Designing an antibody against a biotin/lipoyl attachment protein, one trial at a time

The target is a bacterial biotin/lipoyl attachment protein; members of this family carry their cofactor on a conserved lysine. Its sequence is: MATTEVTSEVIGSVWKVEKAAGDALAEGDLIMILESMKMEIPVEAPVAGTLSELKVAPEDSVEEDQVLCLIES

The binder is an antibody Fv, a heavy and a light variable domain, marked H: and L: below, with residues numbered sequentially along each chain. Residues without a prefix belong to the target. The starting design is: VH: QVQLQQSGTELKKPGASVKISCKATGYNFRLSYMEWIKQRPGHGLEWIGEIFVYDDKTNYNENFKGKATFTANTSSNTVYMQLSSLTSEDSAVYYCARQGPPGPLDYWGQGTLVTVSA VL: DIVMTQSQKFMSTSVGDRVSVTCKASQNIRNHLAWYQEKPGQSPKTLIYSATSRFSGVPDRFTGSASGTDFTLTITNVQSEDLAEYFCQQYYSDTLTFGGGTKLEIK

The predicted pose of the binder on its target:
């Protein structure tokens, strides 16, 4: 059992969240879209697993390296 | 540099169908939500629905379920709307528009006039 | 569905004036409101997003404001090219809805 922290690579905000806590994820699945400087930035699952927790919601500001969600695998 | 180019004017008879194209350039087409809007004189602007190009997920206004169908072709950067079983109530200008962060329709196509008459 | 009401269908003004176009949402939509300008023969263009933020290239004389569910587009120093129909639109819900529009005429 491993917990993976999925972090933001940008300073920006959460535009859309495409998955919910409890959803099954394949590697590469789109979890959410961030906005940075008017550009869409995808946040994709780095590993397969279960999305155990979302730490952000639409419109939340995010900082570089901020933990966005947790994946249990 | 974002540009949405729609197909041209359509003249149709009642009962026919029509397929309107919207070709996109200048942005990340794969991550886009494309919206479709109907405009008739005296009726303002009506949202028909949207397609998320990434996974072809569609969301339709209840009033247009069964009337409108959206598809996308990522190799040509084009989204389509098909309108079925046309009636005179379908005569309108139809727009495609991109929903961009943080949520407005930030770029609009030039519009496609559809006229339905016997 | 969230109903967006623009109670004034028509407004008339003069060059140099100040005019306000209003829009009321049927429920709380936070700041998820846009204003569009549609000039005769042209497709709509975005003026305001997030209730108060001007879109790129929009003159400073266009200002958005909000109080609760009441939203206002204010045009100061009105110019002849501001002849258009103005629409509000909410993007708070997954079902997008527009106000009925306000036609601005310039004497």
């Amino acid at each position: 059992m491993a917990t993976t922290e999925v972090t933001s690579e940008v300073i920006g905000s959460v535009w859309k969240v495409e998955k919910a806590a409890g959803d099954a994820l394949a590697e590469g699945d789109l979890i959410m879209i961030l906005e940075s400087m008017k550009m869409e930035i995808p946040v994709e699952a780095p590993v397969a697993g279960t999305l155990s927790e979302l730490k952000v919601a639409p419109e939340d500001s995010v900082e570089e390296d901020q933990v966005l969600c947790l994946i249990e695998s | 540099q974002v540009q949405l180019q729609q197909s041209g004017t359509e003249l149709k008879k009642p009962g026919a169908s029509v397929k309107i194209s919207c070709k996109a350039t200048g942005y990340n087409f794969r991550l886009s939500y494309m919206e479709w809007i109907k405009q008739r004189p005296g009726h303002g602007l009506e949202w028909i629905g949207e397609i998320f190009v990434y996974d072809d997920k569609t969301n339709y206004n209840e009033n247009f379920k069964g009337k409108a169908t959206f598809t996308a072709n990522t190799s040509s950067n084009t989204v389509y709307m098909q309108l079925s079983s046309l009636t005179s109530e379908d005569s309108a200008v139809y727009y495609c528009a991109r929903q961009g962060p943080p949520g407005p329709l930030d770029y609009w196509g030039q519009g496609t006039l559809v006229t339905v008459s016997a | 569905d969230i109903v967006m009401t623009q109670s004034q269908k028509f407004m008339s003004t003069s060059v140099g004036d100040r005019v306000s176009v209003t829009c009321k949402a049927s429920q709380n939509i936070r700041n998820h409101l846009a204003w569009y300008q549609e000039k005769p023969g042209q497709s709509p263009k975005t003026l305001i997003y997030s209730a108060t933020s001007r879109f790129s290239g929009v003159p400073d004389r266009f200002t958005g404001s909000a109080s609760g569910t009441d939203f206002t587009l204010t045009i100061t120093n009105v110019q002849s090219e501001d002849l258009a129909e103005y629409f509000c639109q909410q993007y708070y819900s997954d079902t997008l809805t527009f106000g009925g529009g306000t036609k601005l005429e310039i004497k």

Every structure and every effect on binding described here is a computed prediction, not a laboratory measurement.

In the starting model the heavy chain does most of the work. In CDR-H1, H:Arg30 forms a salt bridge with Glu44, H:Leu31 packs on Glu40 and Pro42, and H:Tyr33 packs on Trp15 and Lys16 while hydrogen-bonding to Glu18. In CDR-H2, H:Phe52 covers Glu18, Leu30 and Ile33, and H:Tyr54 packs on Leu30 and hydrogen-bonds to Glu44. In CDR-H3, H:Arg98 pairs with Glu40, H:Gln99 hydrogen-bonds to Lys16, and H:Pro101 packs on Trp15, Glu35 and Glu40. The light chain adds L:Arg30 and L:His32 from CDR-L1, both at Glu59. The target surface is thus a greasy patch ringed by acidic residues, with Lys16 and Lys38 as the positive exceptions. This design is the first reference.

Trial 1 tests H:Y33K + H:P102A + L:H32M. Together they are predicted to be strongly deleterious, and the reference stays. H:Tyr33 gives up its packing on Trp15 and Lys16 and its hydrogen bond to Glu18; L:His32 gives up its hydrogen bond to Glu59; H:Pro102 in CDR-H3 only grazes Trp15. The model finds no reliable placement for the variant. Lysine could in principle attract Glu18, but it has no aromatic ring and is likely to be a poor neighbor for Lys16.

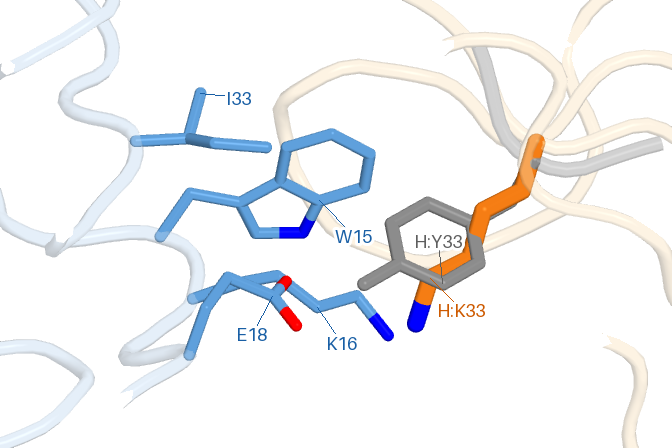
Heavy-chain Y33K near target Trp15, Lys16, Glu18 and Ile33, with the old side chain gray, the new one orange and the target blue, laid onto the earlier pose. The close-ups each come from a single predicted structure, whose polar contacts are dashed; a bond that most other predictions lack is treated as absent in the text.

Trial 2 tests H:L31G + H:G103S + L:N31E. The set is expected to reduce affinity greatly, so the reference is unchanged. H:Leu31 packs on Glu40 and Pro42, H:Gly103 in CDR-H3 lightly touches Trp15, and L:Asn31 in CDR-L1 has no steady contact. No dependable pose emerges. Glycine has no side chain to replace the leucine's packing, which probably contributes, though the three replacements are not separated.

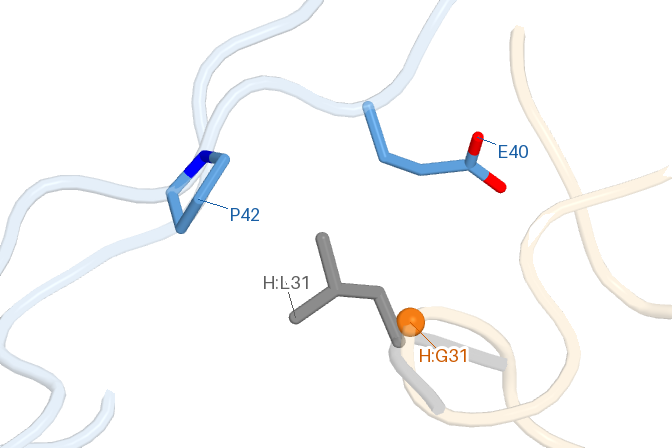
Heavy-chain L31G near target Glu40 and Pro42, laid onto the earlier pose.

Trial 3 tests H:Y54E + L:Y49L. This pair is predicted to be very damaging and is not carried forward. H:Tyr54 packs on Leu30 and hydrogen-bonds to Glu44, while L:Tyr49, a light-chain framework residue, makes only slight contact with Lys38. The variant's position on the target cannot be modelled with confidence. A glutamate at position 54 brings negative charge toward Glu44, a plausible source of repulsion.

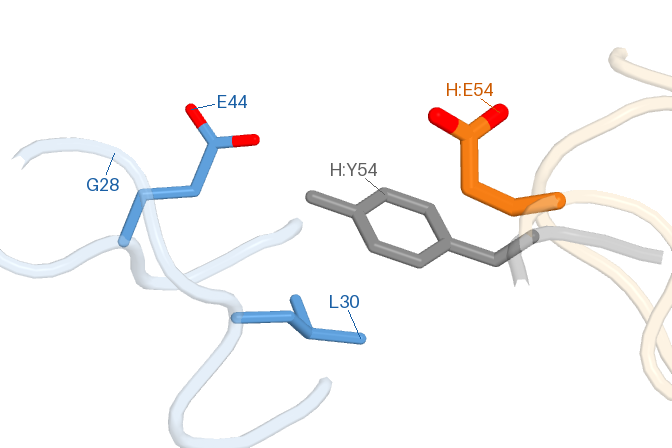
Heavy-chain Y54E near target Gly28, Leu30 and Glu44, laid onto the earlier pose.

Trial 4 tests H:G100D + H:P101G, neighbors in CDR-H3. The combination is expected to hurt binding badly; the reference stands. H:Gly100 merely brushes Trp15, but H:Pro101 packs on Trp15, Glu35 and Glu40. The model again fails to settle on a pose. Glycine at 101 removes the proline's nonpolar surface, a likely part of the loss, although the new aspartate beside it may matter too.

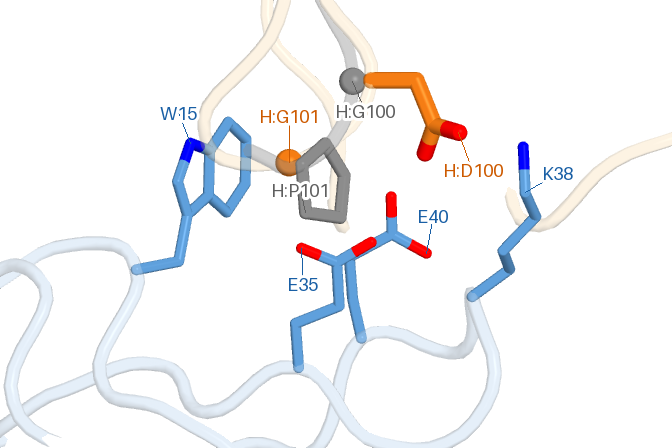
Heavy-chain P101G and G100D near target Trp15, Glu35, Lys38 and Glu40.

Trial 5 tests H:F52Y + H:G100Y. It is predicted to be strongly deleterious, and the reference is kept. H:Phe52 packs on Glu18, Leu30 and Ile33; H:Gly100 has only a faint contact with Trp15. Neither new tyrosine can be placed reliably. The hydroxyl added at 52 is polar where the target offers Leu30 and Ile33, which may count against it, but the much larger side chain at 100 could equally be responsible.

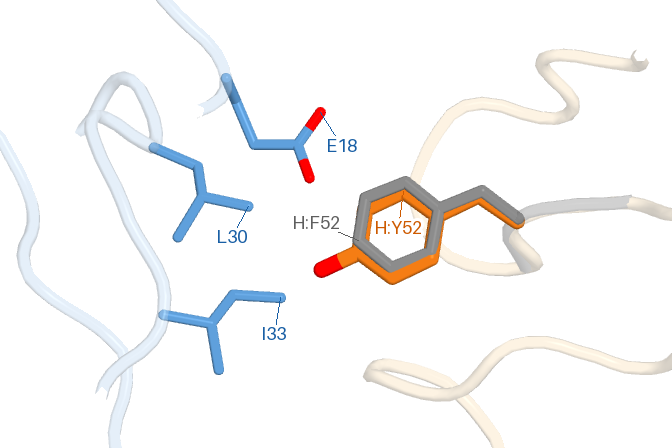
Heavy-chain F52Y near target Glu18, Leu30 and Ile33, laid onto the earlier pose.

Trial 6 tests H:R98Y + L:H32R. The pair is predicted to be highly beneficial and becomes the new reference. H:Tyr98 exchanges the arginine's salt bridge with Glu40 for a hydrogen bond, while L:Arg32 keeps the packing on Glu59 and adds a salt bridge. Elsewhere, the H:Tyr54 side chain now hydrogen-bonds to the backbone of Leu30 instead of to Glu44, the H:Pro101 backbone bonds to Lys38, and H:Gln99 loses Lys16. Positive charge opposite Glu59 is a sensible gain, but the two replacements are not tested apart.

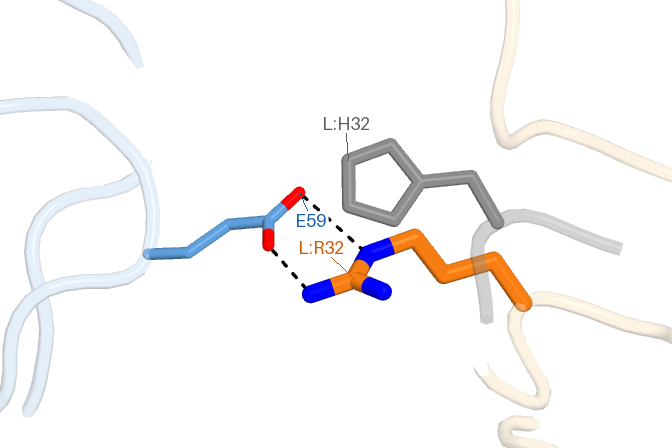
Light-chain H32R near target Glu59.

Trial 7 tests H:R30K + H:L31G + L:Y49F on the new reference. The set is expected to reduce affinity sharply, and the reference remains. H:Lys30 preserves the salt bridge with Glu44, and L:Phe49 still packs on Lys38. H:Gly31, however, exchanges packing on Leu30 and Pro42 for faint touches on Trp15, Ile33 and Glu40. The missing leucine side chain is the clearest visible loss, so it is the likeliest cause, though not a proven one.

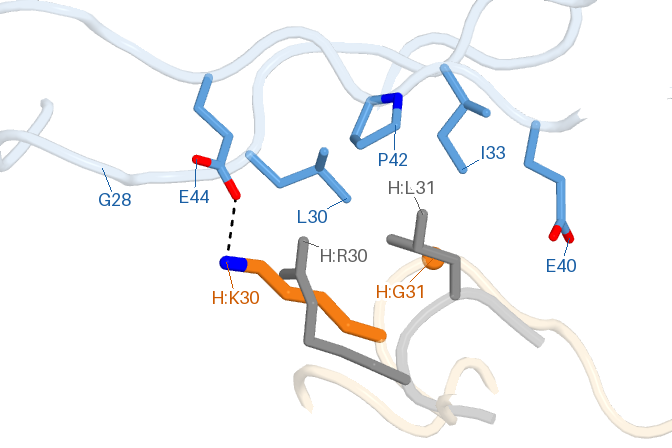
Heavy-chain L31G and R30K near target Gly28, Leu30, Ile33, Glu40, Pro42 and Glu44.

Trial 8 tests H:Y33W + H:P102Y + H:G103F. These are predicted to be very damaging together, and nothing is carried forward. H:Tyr33 packs on Lys16 and hydrogen-bonds to Glu18; H:Pro102 and H:Gly103 have only marginal contacts around Trp15. With three large aromatics installed, no trustworthy pose results. The added bulk is a reasonable suspect, but the model does not show which residue is at fault.

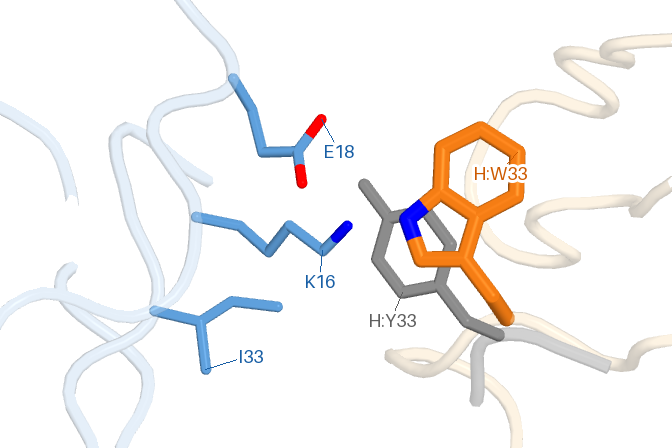
Heavy-chain Y33W near target Lys16, Glu18 and Ile33, laid onto the earlier pose.

Trial 9 tests H:Y98E + H:P101A + L:F55Y. The trio is predicted to be deleterious, less drastically than the sets before it that failed, and the reference holds. H:Glu98 replaces a hydrogen bond to Glu40 with a close pairing of like charges. H:Ala101 retains packing on Trp15, Glu35 and Glu40 but loses Met39, and L:Tyr55 in CDR-L2 packs on Lys38 just as the phenylalanine does. Repulsion between the two glutamates is the simplest explanation, with the smaller alanine a possible contributor.

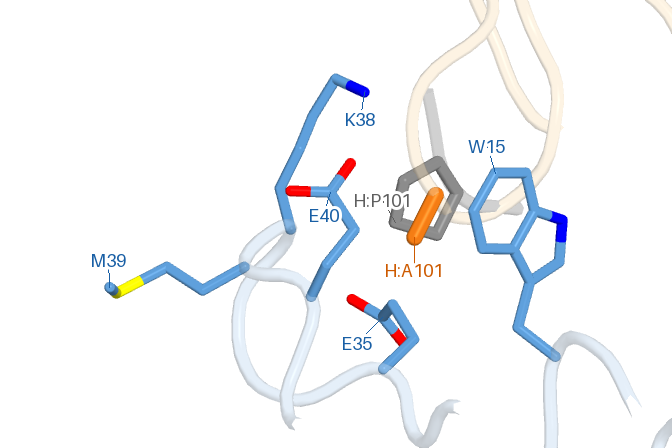
Heavy-chain P101A near target Trp15, Glu35, Lys38, Met39 and Glu40.

Trial 10 tests H:F52R + H:P101D. It is expected to hurt binding severely, so the reference is retained. H:Phe52 packs on Glu18, Leu30 and Ile33, and H:Pro101 on Trp15, Glu35, Met39 and Glu40. Both sets of contacts are left without a reliable model. Aspartate at 101 places negative charge near two glutamates, which probably works against it; arginine at 52 also gives up an aromatic ring.

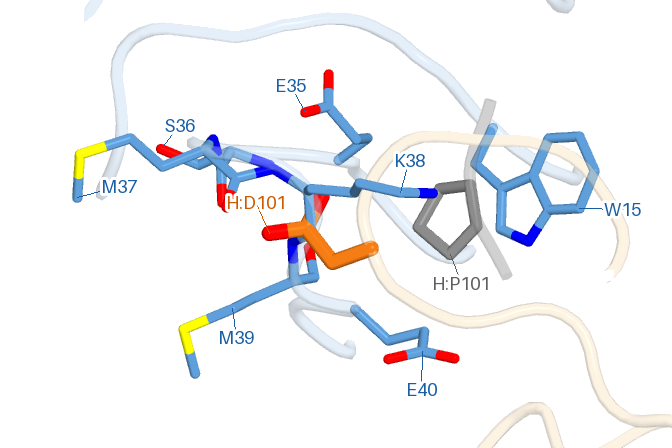
Heavy-chain P101D near target Trp15, Glu35, Ser36, Met37, Lys38, Met39 and Glu40, laid onto the earlier pose.

Trial 11 tests H:R30Y + H:G103R. The prediction is strongly unfavorable, and the reference stays. H:Tyr30 loses the salt bridge with Glu44 and finds no steady contact. H:Arg103 comes close to Lys38, which also loses its salt bridge with H:Asp106 and its hydrogen bond from the H:Pro101 backbone. H:Gln99 regains Lys16, evidently without making up the difference. Two positive charges near each other likely disfavor the arginine.

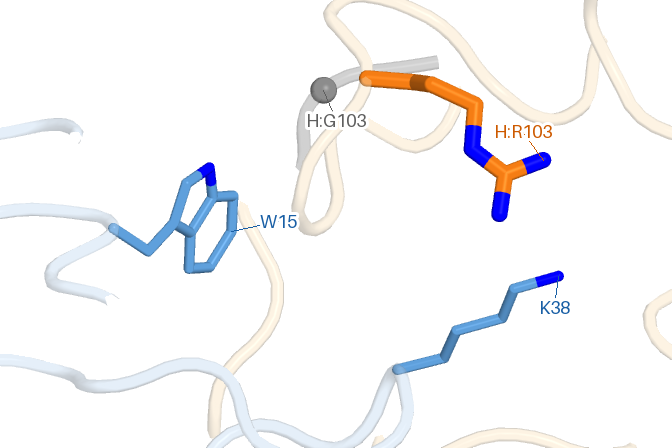
Heavy-chain G103R near target Trp15 and Lys38.

Trial 12 tests H:N28S + L:R32Y. This pair is predicted to be highly deleterious and is set aside. H:Asn28 in CDR-H1 has no steady contact with the target, whereas L:Arg32 both packs on Glu59 and forms a salt bridge with it. The model offers no firm pose. Tyrosine cannot supply the positive charge that Glu59 attracts, so the light-chain change is the more likely cause.

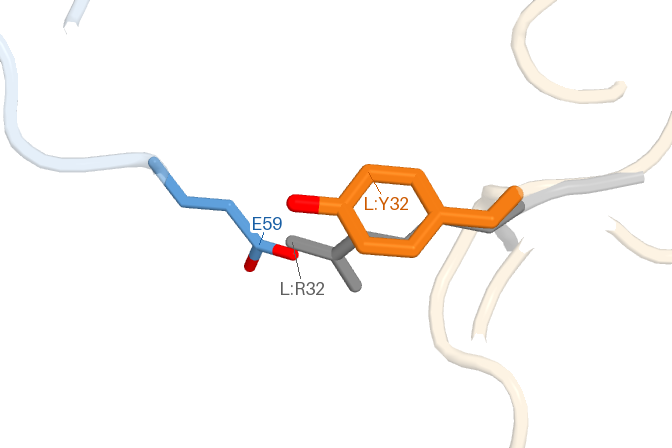
Light-chain R32Y near target Glu59, laid onto the earlier pose.

Trial 13 tests H:Y54M + H:P102F + L:R32H. Affinity is expected to fall steeply, and the reference is unchanged. H:Tyr54 packs on Leu30 and hydrogen-bonds to its backbone, a bond methionine's side chain is poorly suited to replace. H:Pro102 has slight contacts with Trp15 and Lys38, and L:Arg32 holds Glu59. The pose is not dependable, and the shares of the three replacements cannot be divided.

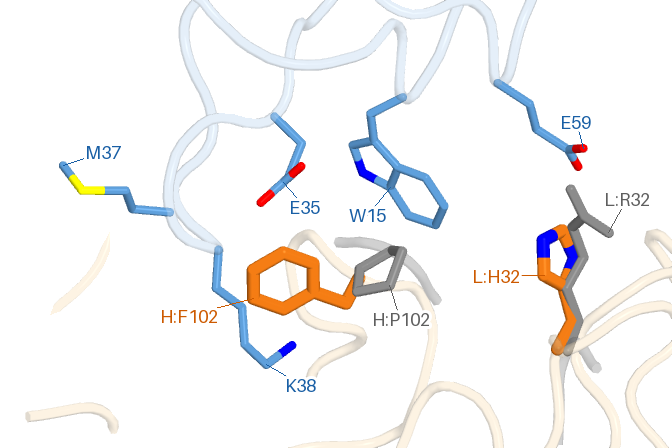
Heavy-chain P102F and light-chain R32H near target Trp15, Glu35, Met37, Lys38 and Glu59, laid onto the earlier pose.

Trial 14 tests H:V53I + L:Y49D. The pair is predicted to be advantageous and becomes the reference. H:Ile53 in CDR-H2, like the valine before it, has no steady contact. L:Asp49 turns packing on Lys38 into a salt bridge. H:Tyr27 and H:Leu31 now pack on Glu40, while H:Tyr54 loses its bond to the Leu30 backbone. Opposite charges at Lys38 offer the natural explanation, though H:V53I is not tested alone.

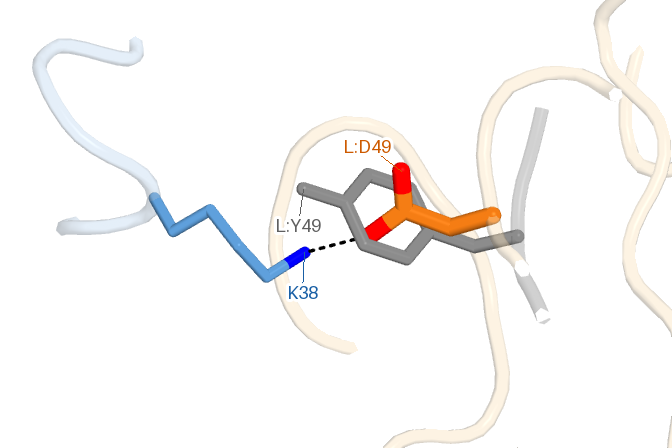
Light-chain Y49D near target Lys38.

Trial 15 tests H:D55N + H:D56G + H:D106T. The trio is expected to enhance affinity and is carried forward as the reference. The contacts alone do not explain this: H:Asp55 and H:Asp56 in CDR-H2 touch nothing steadily, and H:Thr106 in CDR-H3 gives up a salt bridge with Lys38, where the H:Pro101 backbone bond also disappears. One possibility is that removing three negative charges eases repulsion from a largely acidic surface.

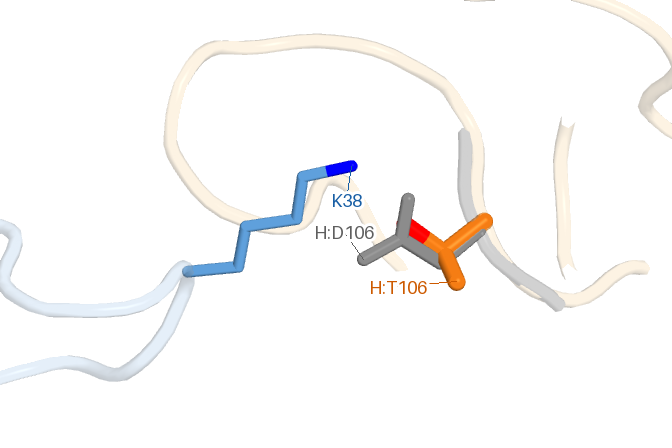
Heavy-chain D106T near target Lys38.

Trial 16 tests H:F52I + H:G103I. It is predicted to be severely damaging, and the reference stays. H:Ile52 loses all steady contact with Glu18, Leu30 and Ile33, while H:Ile103 touches Trp15 as lightly as glycine does. H:Tyr27 also lets go of Glu40, and H:Lys57 loses its salt bridge with Glu18. Isoleucine is nonpolar but lacks the aromatic ring, which seems to matter here.

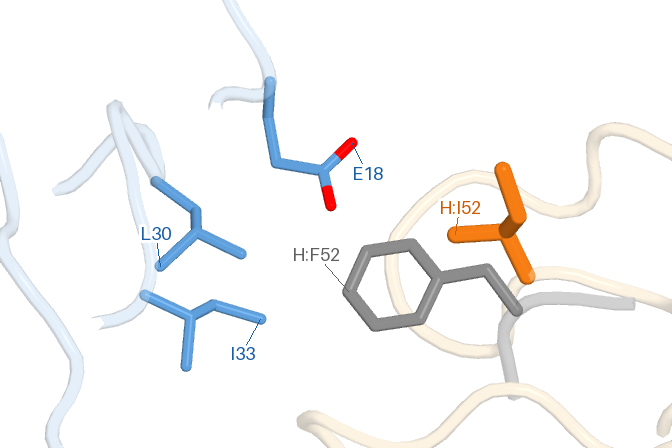
Heavy-chain F52I near target Glu18, Leu30 and Ile33.

Trial 17 tests H:Y33D + H:P101V. The pair is expected to reduce affinity greatly, and the reference is kept. H:Asp33 gains a salt bridge with Lys16 but loses the hydrogen bond to Glu18, and H:Val101 keeps Trp15, Glu35 and Glu40 while losing Met39. H:Asn55 newly bonds to Glu18, yet H:Tyr27, H:Gln99 and L:Arg32 all lose packing. Negative charge near Glu18 may offset what Lys16 offers.

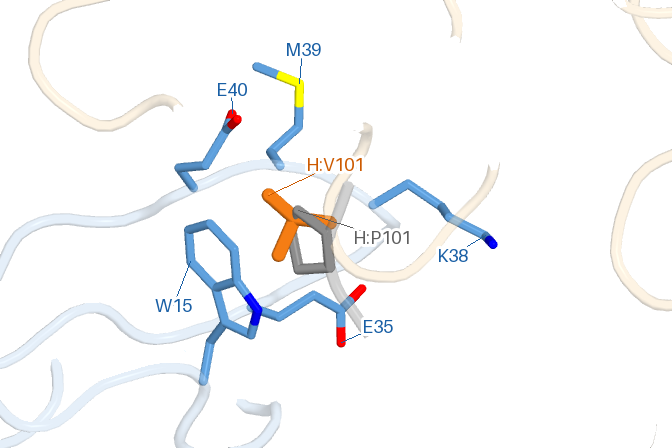
Heavy-chain P101V near target Trp15, Glu35, Lys38, Met39 and Glu40.

Trial 18 tests H:Y98R + L:D49M. Together they are predicted to be strongly deleterious, and the reference remains. H:Arg98 forms a salt bridge with Glu40 in place of the tyrosine's hydrogen bond and packing. L:Met49 packs on Lys38 but loses the salt bridge, as an uncharged side chain must. That loss is a likely contributor, although the arginine is not tested separately.

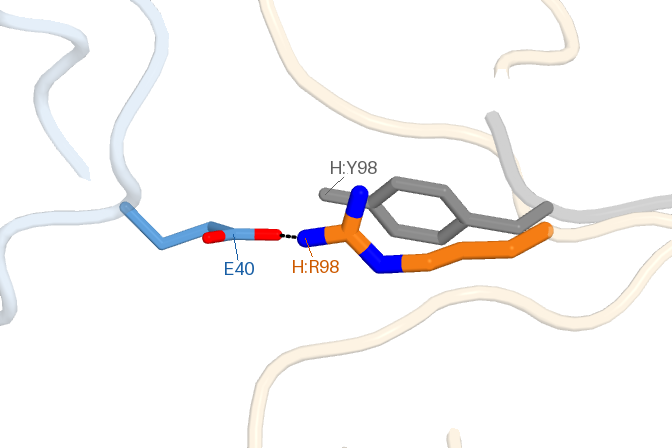
Heavy-chain Y98R near target Glu40.

The best design by these predictions is therefore the one reached in trial 15, expected to bind far better than the starting design. It carries H:V53I, H:D55N, H:D56G, H:R98Y, H:D106T, L:H32R and L:Y49D: VH: QVQLQQSGTELKKPGASVKISCKATGYNFRLSYMEWIKQRPGHGLEWIGEIFIYNGKTNYNENFKGKATFTANTSSNTVYMQLSSLTSEDSAVYYCAYQGPPGPLTYWGQGTLVTVSA VL: DIVMTQSQKFMSTSVGDRVSVTCKASQNIRNRLAWYQEKPGQSPKTLIDSATSRFSGVPDRFTGSASGTDFTLTITNVQSEDLAEYFCQQYYSDTLTFGGGTKLEIK

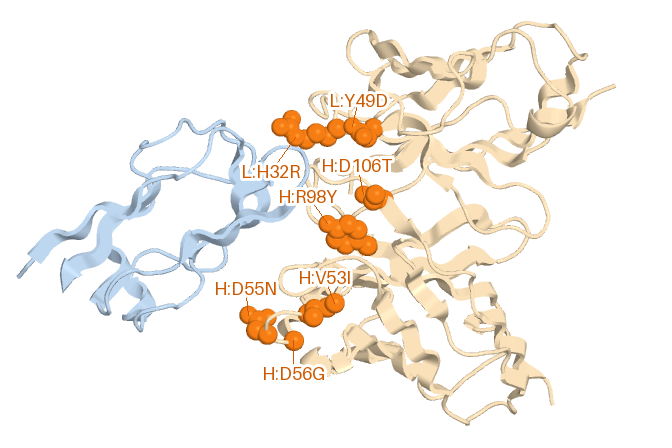
The whole final complex, target pale blue and binder pale orange, with side chains that differ from the start as orange spheres.

What do the predictions favor against this target? Around Leu30 and Ile33 they favor an aromatic, nonpolar side chain: H:Phe52 outlasts tyrosine, arginine and isoleucine. H:Tyr33, which combines a ring with a hydrogen bond to Glu18, outlasts lysine, tryptophan and aspartate. H:Pro101 on Trp15, Glu35, Met39 and Glu40 outlasts glycine, alanine, aspartate and valine. H:Leu31 and H:Tyr54 also look worth keeping. All these replacements were tested in company, so the pattern is suggestive, not proof.

At the edges, charge matters. Glu59 suits arginine at L:32, next to L:Arg30, and Lys38 suits aspartate at L:49. Glu40 is served by tyrosine at H:98; glutamate there invites repulsion, and a salt bridge from arginine is no guarantee of better predicted binding. H:Arg30 is less certain: its salt bridge with Glu44 is absent from the final contacts, and lysine kept that bridge in a set that failed.

The things to avoid are negative charge facing the glutamates, positive charge close to Lys38, and, more tentatively, larger side chains at H:Gly100 and H:Gly103, where every set containing one did worse. Finally, trial 15 is a reminder that residues without steady contacts may still matter, and that a lost salt bridge need not mean a worse predicted binder.